# Designing a nanobody against a DUF2188 protein

The target is a DUF2188 domain-containing protein from Stenotrophomonas.

Target sequence: MVITVQCKARHWSVLHPQSPDVARYARGAEAFDAAAALALEHHRRTGQRSTVRVEALGNSVEALHVGG

Starting nanobody, numbered sequentially along the chain: QVQLQESGGGLVQPGGSLRLSCAASGFTFSDYYMYWVRQAPEKGLEWVSTISDSGGKIYYKDSVKGRFTVSRDNAKNTLYLQMNSLKPEDAAQYYCARLDFDGDELAYRGQGTQVTVSS

The two are predicted to dock like this:
């Protein structure tokens, strides 16, 4: 499962592939922490690989990867 | 200019230990989450660990958890990775990186430091 932390127009969002709602945050660190909690919980509950991808300005990095 | 310089790599036997250092300059180190990645020959970059700006939140790749400890000294602008119980699969070029939440810059990393584990 890949959870995305995205910055557009200096607004930070956490995009969960299994949720229609987009959680928004004032700071990237807050968004990352929320995404990390979701990824770790998903891996703990399911044993499945979970990743936090940080995306901004056409660039991306995988800054957390559990179960893989 | 943002600069990151890794050091502390070397050759160790399986089960051995190394401590990597990452000297940071050119930015306010204490404002940024930092992370370690590694790259073995013919492989992509692999995430190892992430540490929050204060050091209060720490995340590890499963295969290194319990063996590696990331830490930081914000007064010395230095990031550390203590690697214990090293295995052949840990052999790689290790890079420290700044996690760029502003989105203006790619993740900065240094030239890396080589960790070799003899079998």

All structures and outcomes here come from computational prediction of the interface, not from measurement.

## CDR3 and CDR2 around target Phe32

The starting nanobody is the first reference. Its Phe101 rests against target Trp12, Gly28, Ala29 and Phe32, while its Ala107 has no steady partner. Is predicted binding better after F101L and A107F, or not?

Prediction: Not. It's worse, and the reference stays. No reliable pose emerges, and neither mutation can be blamed alone.

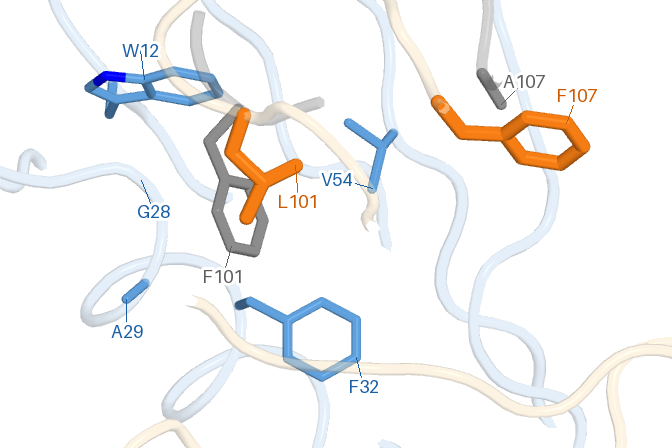
F101L and A107F with target Trp12, Gly28, Ala29 and Phe32, showing old side chains in gray, new ones in orange and target residues in blue. Here and below, any dashes link polar atoms that lie close in one sampled model; a bond that most other predictions lack is treated as absent in the text.

The nanobody's Tyr59 lies on target Phe32, Ala36, Leu40 and Leu64. Which predicted bin fits Y59K: stronger binder, weaker binder, or no change?

Prediction: Weaker binder, with an uncertain placement. A charged lysine probably covers this hydrophobic patch less well than a ring does.

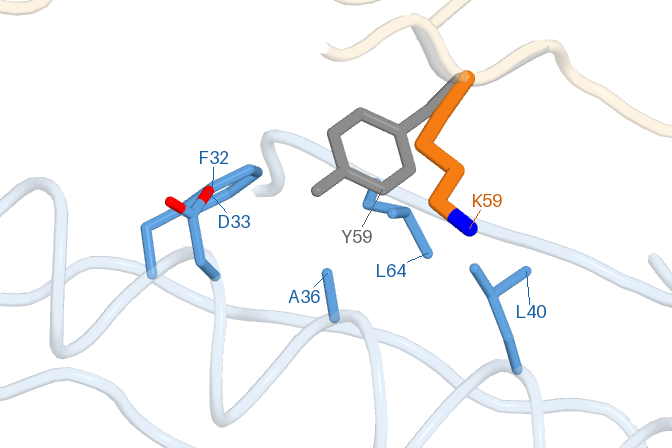
Y59K, overlaid on the earlier pose, with target Phe32, Ala36, Leu40 and Leu64.

If the reference acquires F101W, enlarging the ring that touches target Trp12, Gly28, Ala29 and Phe32, which way would modelled binding move?

Prediction: Probably nowhere, so the reference keeps Phe101. Trp101 still touches target Trp12 and Gly28 and forms a backbone hydrogen bond to the former, perhaps offsetting the two lost contacts.

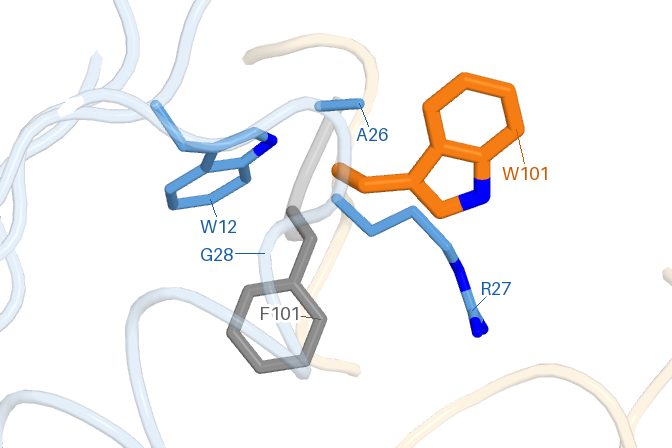
F101W with target Trp12, Arg27 and Gly28, the old binder overlaid on the new pose.

The nanobody's Lys57 forms a salt bridge with target Asp33. Does K57R improve predicted binding, or not?

Prediction: Better, yes, and this variant becomes the reference. Arg57 keeps the bridge, and nanobody Asp104 gains a backbone hydrogen bond to target Asn59. Arginine's broad guanidinium group may pair better with the carboxylate.

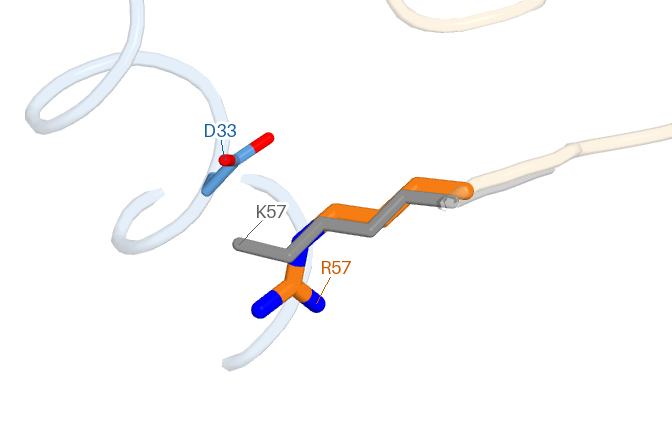
K57R beside target Asp33.

## Leu99 and the side chains facing the helix

In CDR3, Leu99 touches target Phe32 on the helix and Ala63 on a strand. Should L99W be expected to bind more strongly, more weakly, or the same?

Prediction: Much more weakly, with no dependable pose. Tryptophan may be too bulky for this space.

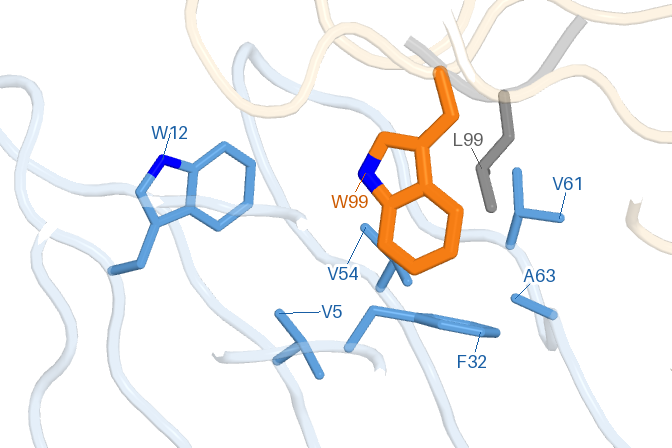
L99W among target Trp12, Phe32, Val54, Val61 and Ala63.

The reference's Tyr59 contacts target Ala36, Leu40 and Leu64, and its Leu99 meets target Phe32 and Ala63. Where would Y59I with L99D move computed binding?

Prediction: Sharply downward, most likely, leaving the pose uncertain. Placing aspartate's charge against nonpolar groups is plausibly costly, though losing the ring may contribute.

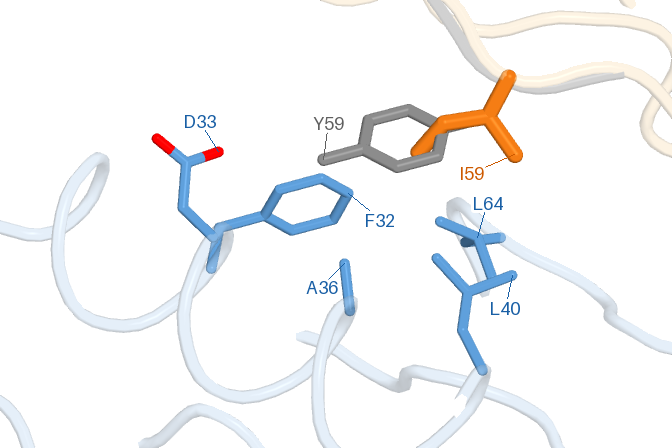
Y59I, overlaid on the earlier pose, with target Phe32, Ala36, Leu40 and Leu64.

Asp53 in CDR2 makes no lasting contact with the target. Is modelled binding better after D53W, or not?

Prediction: Not. It's worse, even though Trp53 now reaches target Ala29. The contacts do not explain the decline.

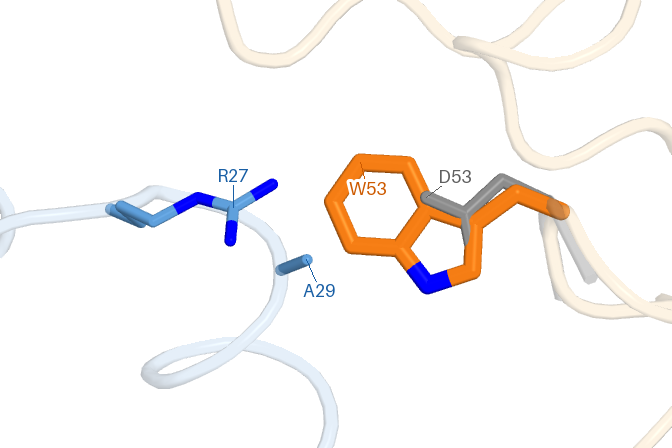
D53W near target Arg27 and Ala29.

Y59L replaces the ring on target Ala36, Leu40 and Leu64, while L99I reshapes the side chain on target Phe32 and Ala63. Which predicted bin fits this pair: stronger, weaker, or unchanged?

Prediction: Far weaker, without a trustworthy pose. Both replacements are hydrophobic, so shape or size seems to matter at one or both positions.

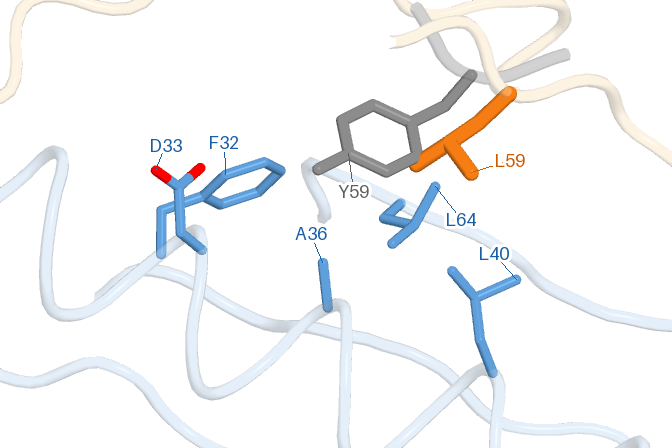
Y59L with target Phe32, Ala36, Leu40 and Leu64.

Tyr33 in CDR1 leans on target Ala29 and Phe32 and hydrogen-bonds to target Asp33. If the reference acquires Y33N, which direction would predicted binding take?

Prediction: Steeply downward, most likely, and the nanobody cannot be placed reliably. Asparagine is probably too short to supply both the packing and the hydrogen bond.

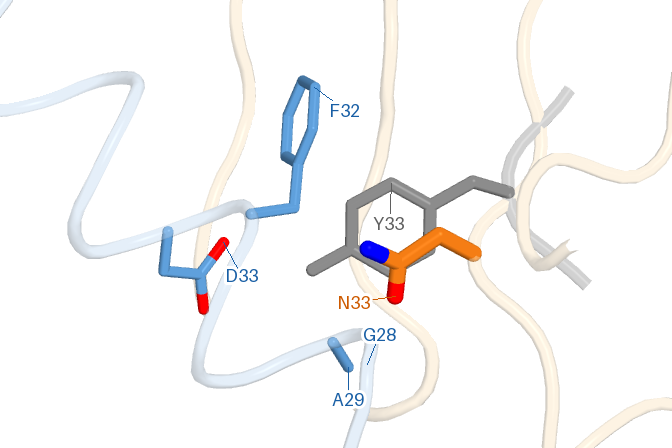
Y33N facing target Ala29, Phe32 and Asp33.

The reference's Leu99 touches target Phe32 and Ala63, and its Phe101 touches target Trp12, Gly28, Ala29, Phe32 and Val54. Is computed binding better after L99Y and F101V, or not?

Prediction: Not. It's much worse, with no clear bound arrangement. Tyrosine may crowd its site, valine may leave a gap, or both.

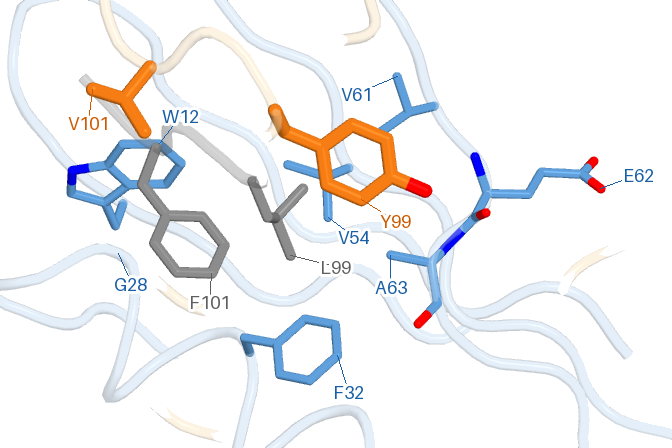
L99Y and F101V, overlaid on the earlier pose, with target Trp12, Phe32, Val54 and Ala63.

## Leu106 and the target's strands

The nanobody's Tyr35 grazes target Val61 and Glu62, while its Leu106 lies across target Val54, Glu55, Asn59, Ser60 and Val61. Is Y35F with L106K expected to be a stronger binder, a weaker binder, or no different?

Prediction: A much weaker binder, of uncertain pose. Lysine's charge may suit the valines poorly, but the lost tyrosine hydroxyl could also matter.

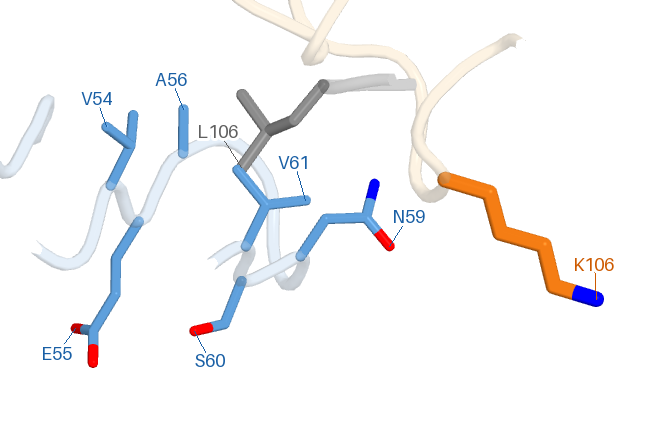
L106K, overlaid on the earlier pose, with target Val54, Glu55, Asn59 and Val61.

Suppose L106P alone replaces that leucine on the target's strands. Which way would modelled binding move?

Prediction: Downward, most likely. Pro106 only brushes target Asn59. Nanobody Tyr35 and Leu99 pick up target Val61 and Val54, respectively, but apparently cannot make up for the lost packing.

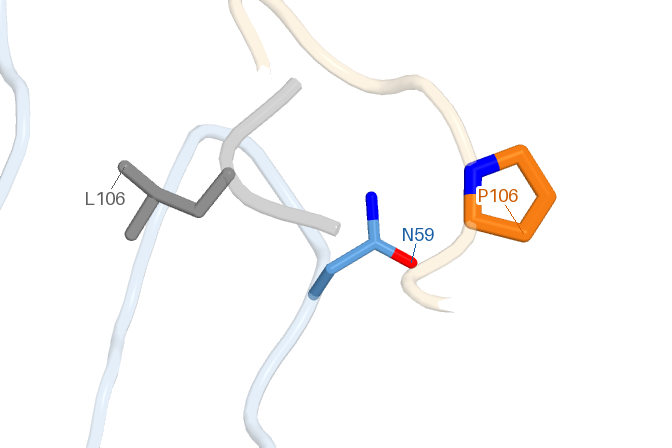
L106P beside target Asn59, the old binder overlaid on the new pose.

## CDR2 and CDR3 along the helix

The nanobody's Arg57 pairs with target Asp33, and its Leu99 sits against target Phe32 and Ala63. Do R57H and L99S together improve predicted binding, or not?

Prediction: Not. It's far worse, and no convincing pose appears. Mostly neutral histidine would likely forfeit the salt bridge, and small, polar serine the packing. Their shares cannot be separated.

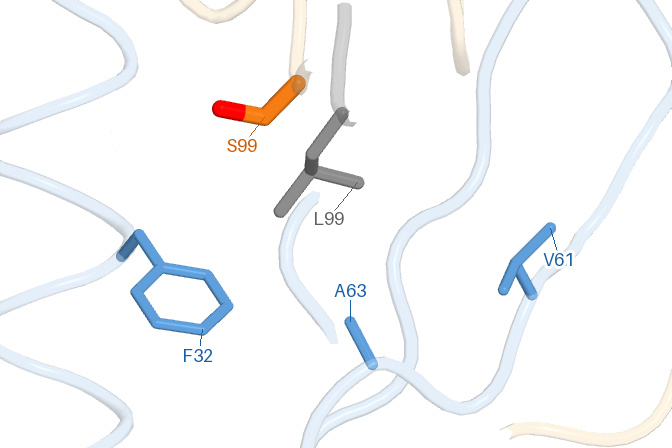
L99S with target Phe32, Val61 and Ala63.

The reference's Phe101 contacts target Trp12, Gly28, Ala29, Phe32 and Val54, and its Asp102 skims target Trp12. Which predicted bin fits F101L with D102H: stronger, weaker, or unchanged?

Prediction: Far stronger, and both mutations enter the reference. Leu101 keeps all those partners except target Trp12, which His102 only grazes. Nanobody Asp62 gains a hydrogen bond to target His43, and nanobody Leu99 reaches target Val54. Meanwhile, the binder's Asp104 loses its bond to target Asn59, and its Leu106 leaves target Val54 and Glu55.

F101L fares worse alongside A107F, so the accompanying mutation seems to matter, but the contacts do not readily explain so large a gain.

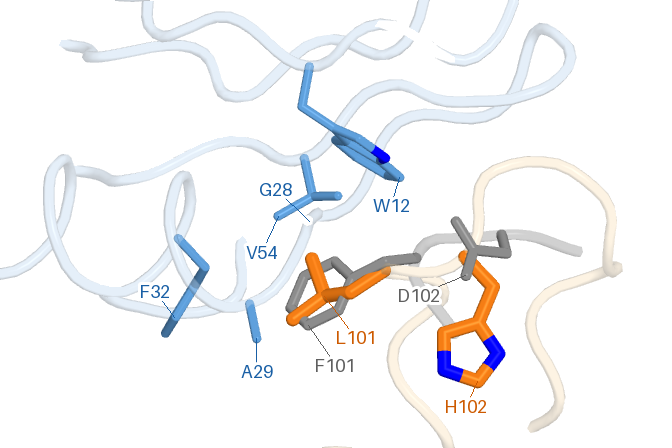
F101L and D102H with target Trp12, Gly28, Ala29, Phe32 and Val54.

The reference's Arg57 bridges to target Asp33. Its Tyr59 now hydrogen-bonds to that residue too, while covering target Phe32, Ala36, Leu40 and Leu64. Where would R57K with Y59L send computed binding?

Prediction: Far downward, most likely, with the placement in doubt. This variant undoes the favorable arginine mutation and removes both ring and hydroxyl, and each may contribute.

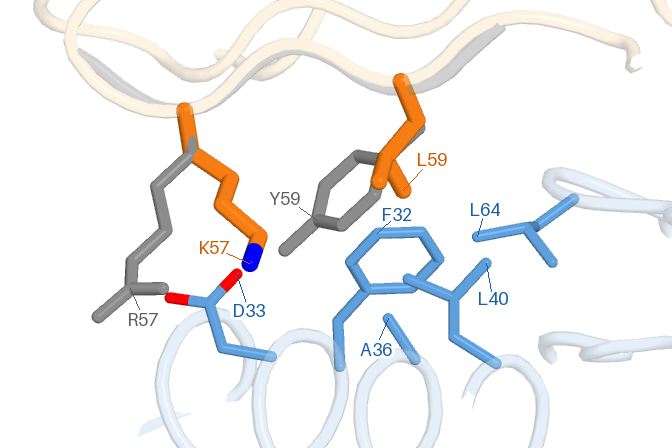
R57K and Y59L, overlaid on the earlier pose, with target Phe32, Asp33, Ala36 and Leu64.

Y59W changes that same tyrosine on the hydrophobic patch, and D104G removes a side chain that just reaches target Leu57. Is predicted binding better after both, or not?

Prediction: Better, yes, making this the reference. Trp59 covers target Phe32, Ala36 and Leu64 without the hydrogen bond, and Gly104 lightly touches target Ala56 and Leu57. Nanobody Leu106 gains target Val54, Glu55 and Ala56, while nanobody Tyr33 loses its packing against target Asp33. The broad ring may suit the patch, or glycine may let CDR3 settle closer.

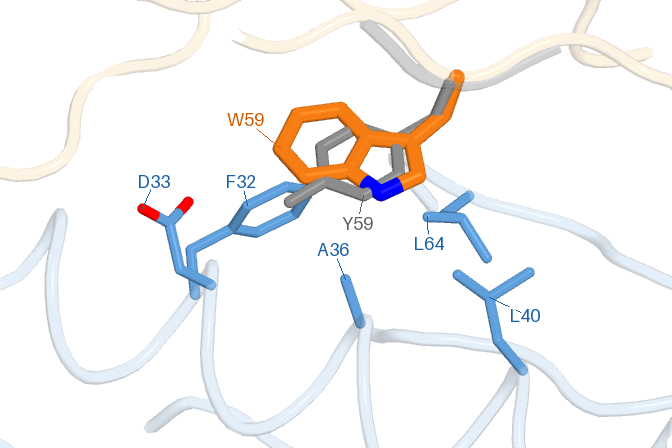
Y59W with target Phe32, Ala36, Leu40 and Leu64.

## Contacts spanning helix and strand

The nanobody's Thr50 touches target Phe32 and hydrogen-bonds to the backbone of target Ala63. Is T50R expected to strengthen binding, weaken it, or change nothing?

Prediction: It weakens binding greatly, and no reliable pose remains. Long, charged arginine probably cannot fit where threonine does.

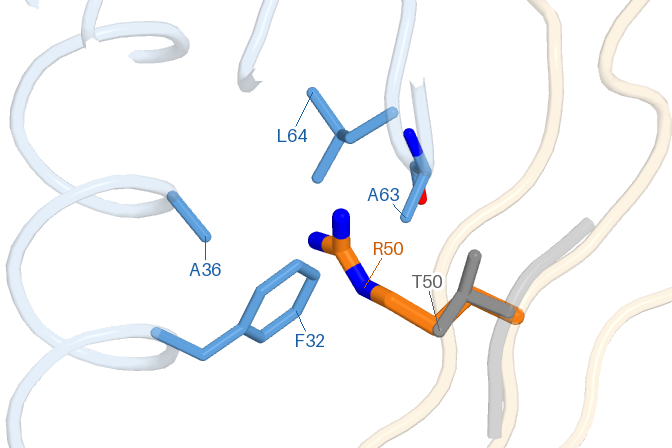
T50R, overlaid on the earlier pose, with target Phe32, Ala36, Ala63 and Leu64.

The reference's Tyr33 engages target Ala29, Phe32 and Asp33, and its Leu106 spans target Val54, Glu55, Ala56, Ser60 and Val61. With Y33N and L106T, which way would modelled binding go?

Prediction: Sharply downward, most likely, with an unresolved pose. Y33N alone is very damaging in an earlier variant, so it may suffice here. The effect of L106T is unknown.

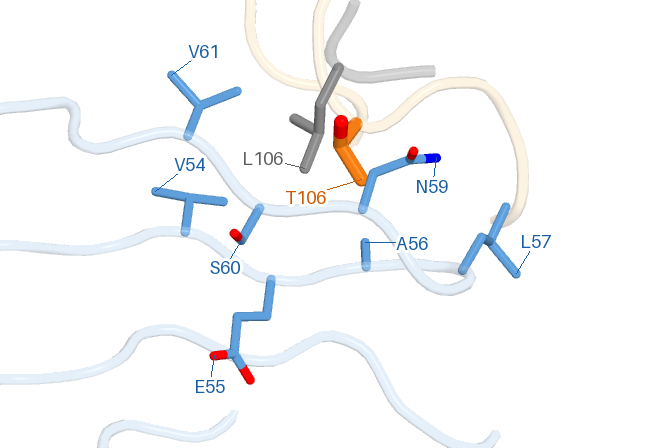
L106T with target Val54, Glu55, Ala56, Ser60 and Val61.

## The whole interface

The best design carries K57R, Y59W, F101L, D102H and D104G. It has a confidently modelled interface and is predicted to bind far better than the start.

Final sequence: QVQLQESGGGLVQPGGSLRLSCAASGFTFSDYYMYWVRQAPEKGLEWVSTISDSGGRIWYKDSVKGRFTVSRDNAKNTLYLQMNSLKPEDAAQYYCARLDLHGGELAYRGQGTQVTVSS

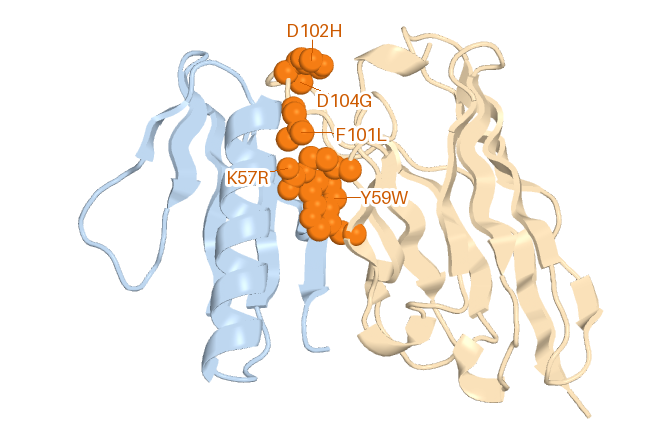
The final complex, with the target pale blue, the binder pale orange and side chains that differ from the start as orange spheres.

The predictions favor closely fitted packing around target Phe32. On the nanobody, that means Tyr33 with its hydrogen bond to target Asp33, compact Thr50, an aromatic ring at 59 and leucine at 99. Arginine is preferred to lysine at 57 for the salt bridge, and leucine at 106 covers the target's strands. Leu101 is favored together with His102, as is Trp59 with Gly104. Framework Trp47, Lys61 and Asp62 hydrogen-bond to the target's backbone, though no variant tests them.

The predictions argue against lysine at nanobody position 59, arginine at 50, tryptophan at 53 or 99, asparagine at 33 and proline at 106. Extra hydrophobic bulk appears to help only where its shape fits.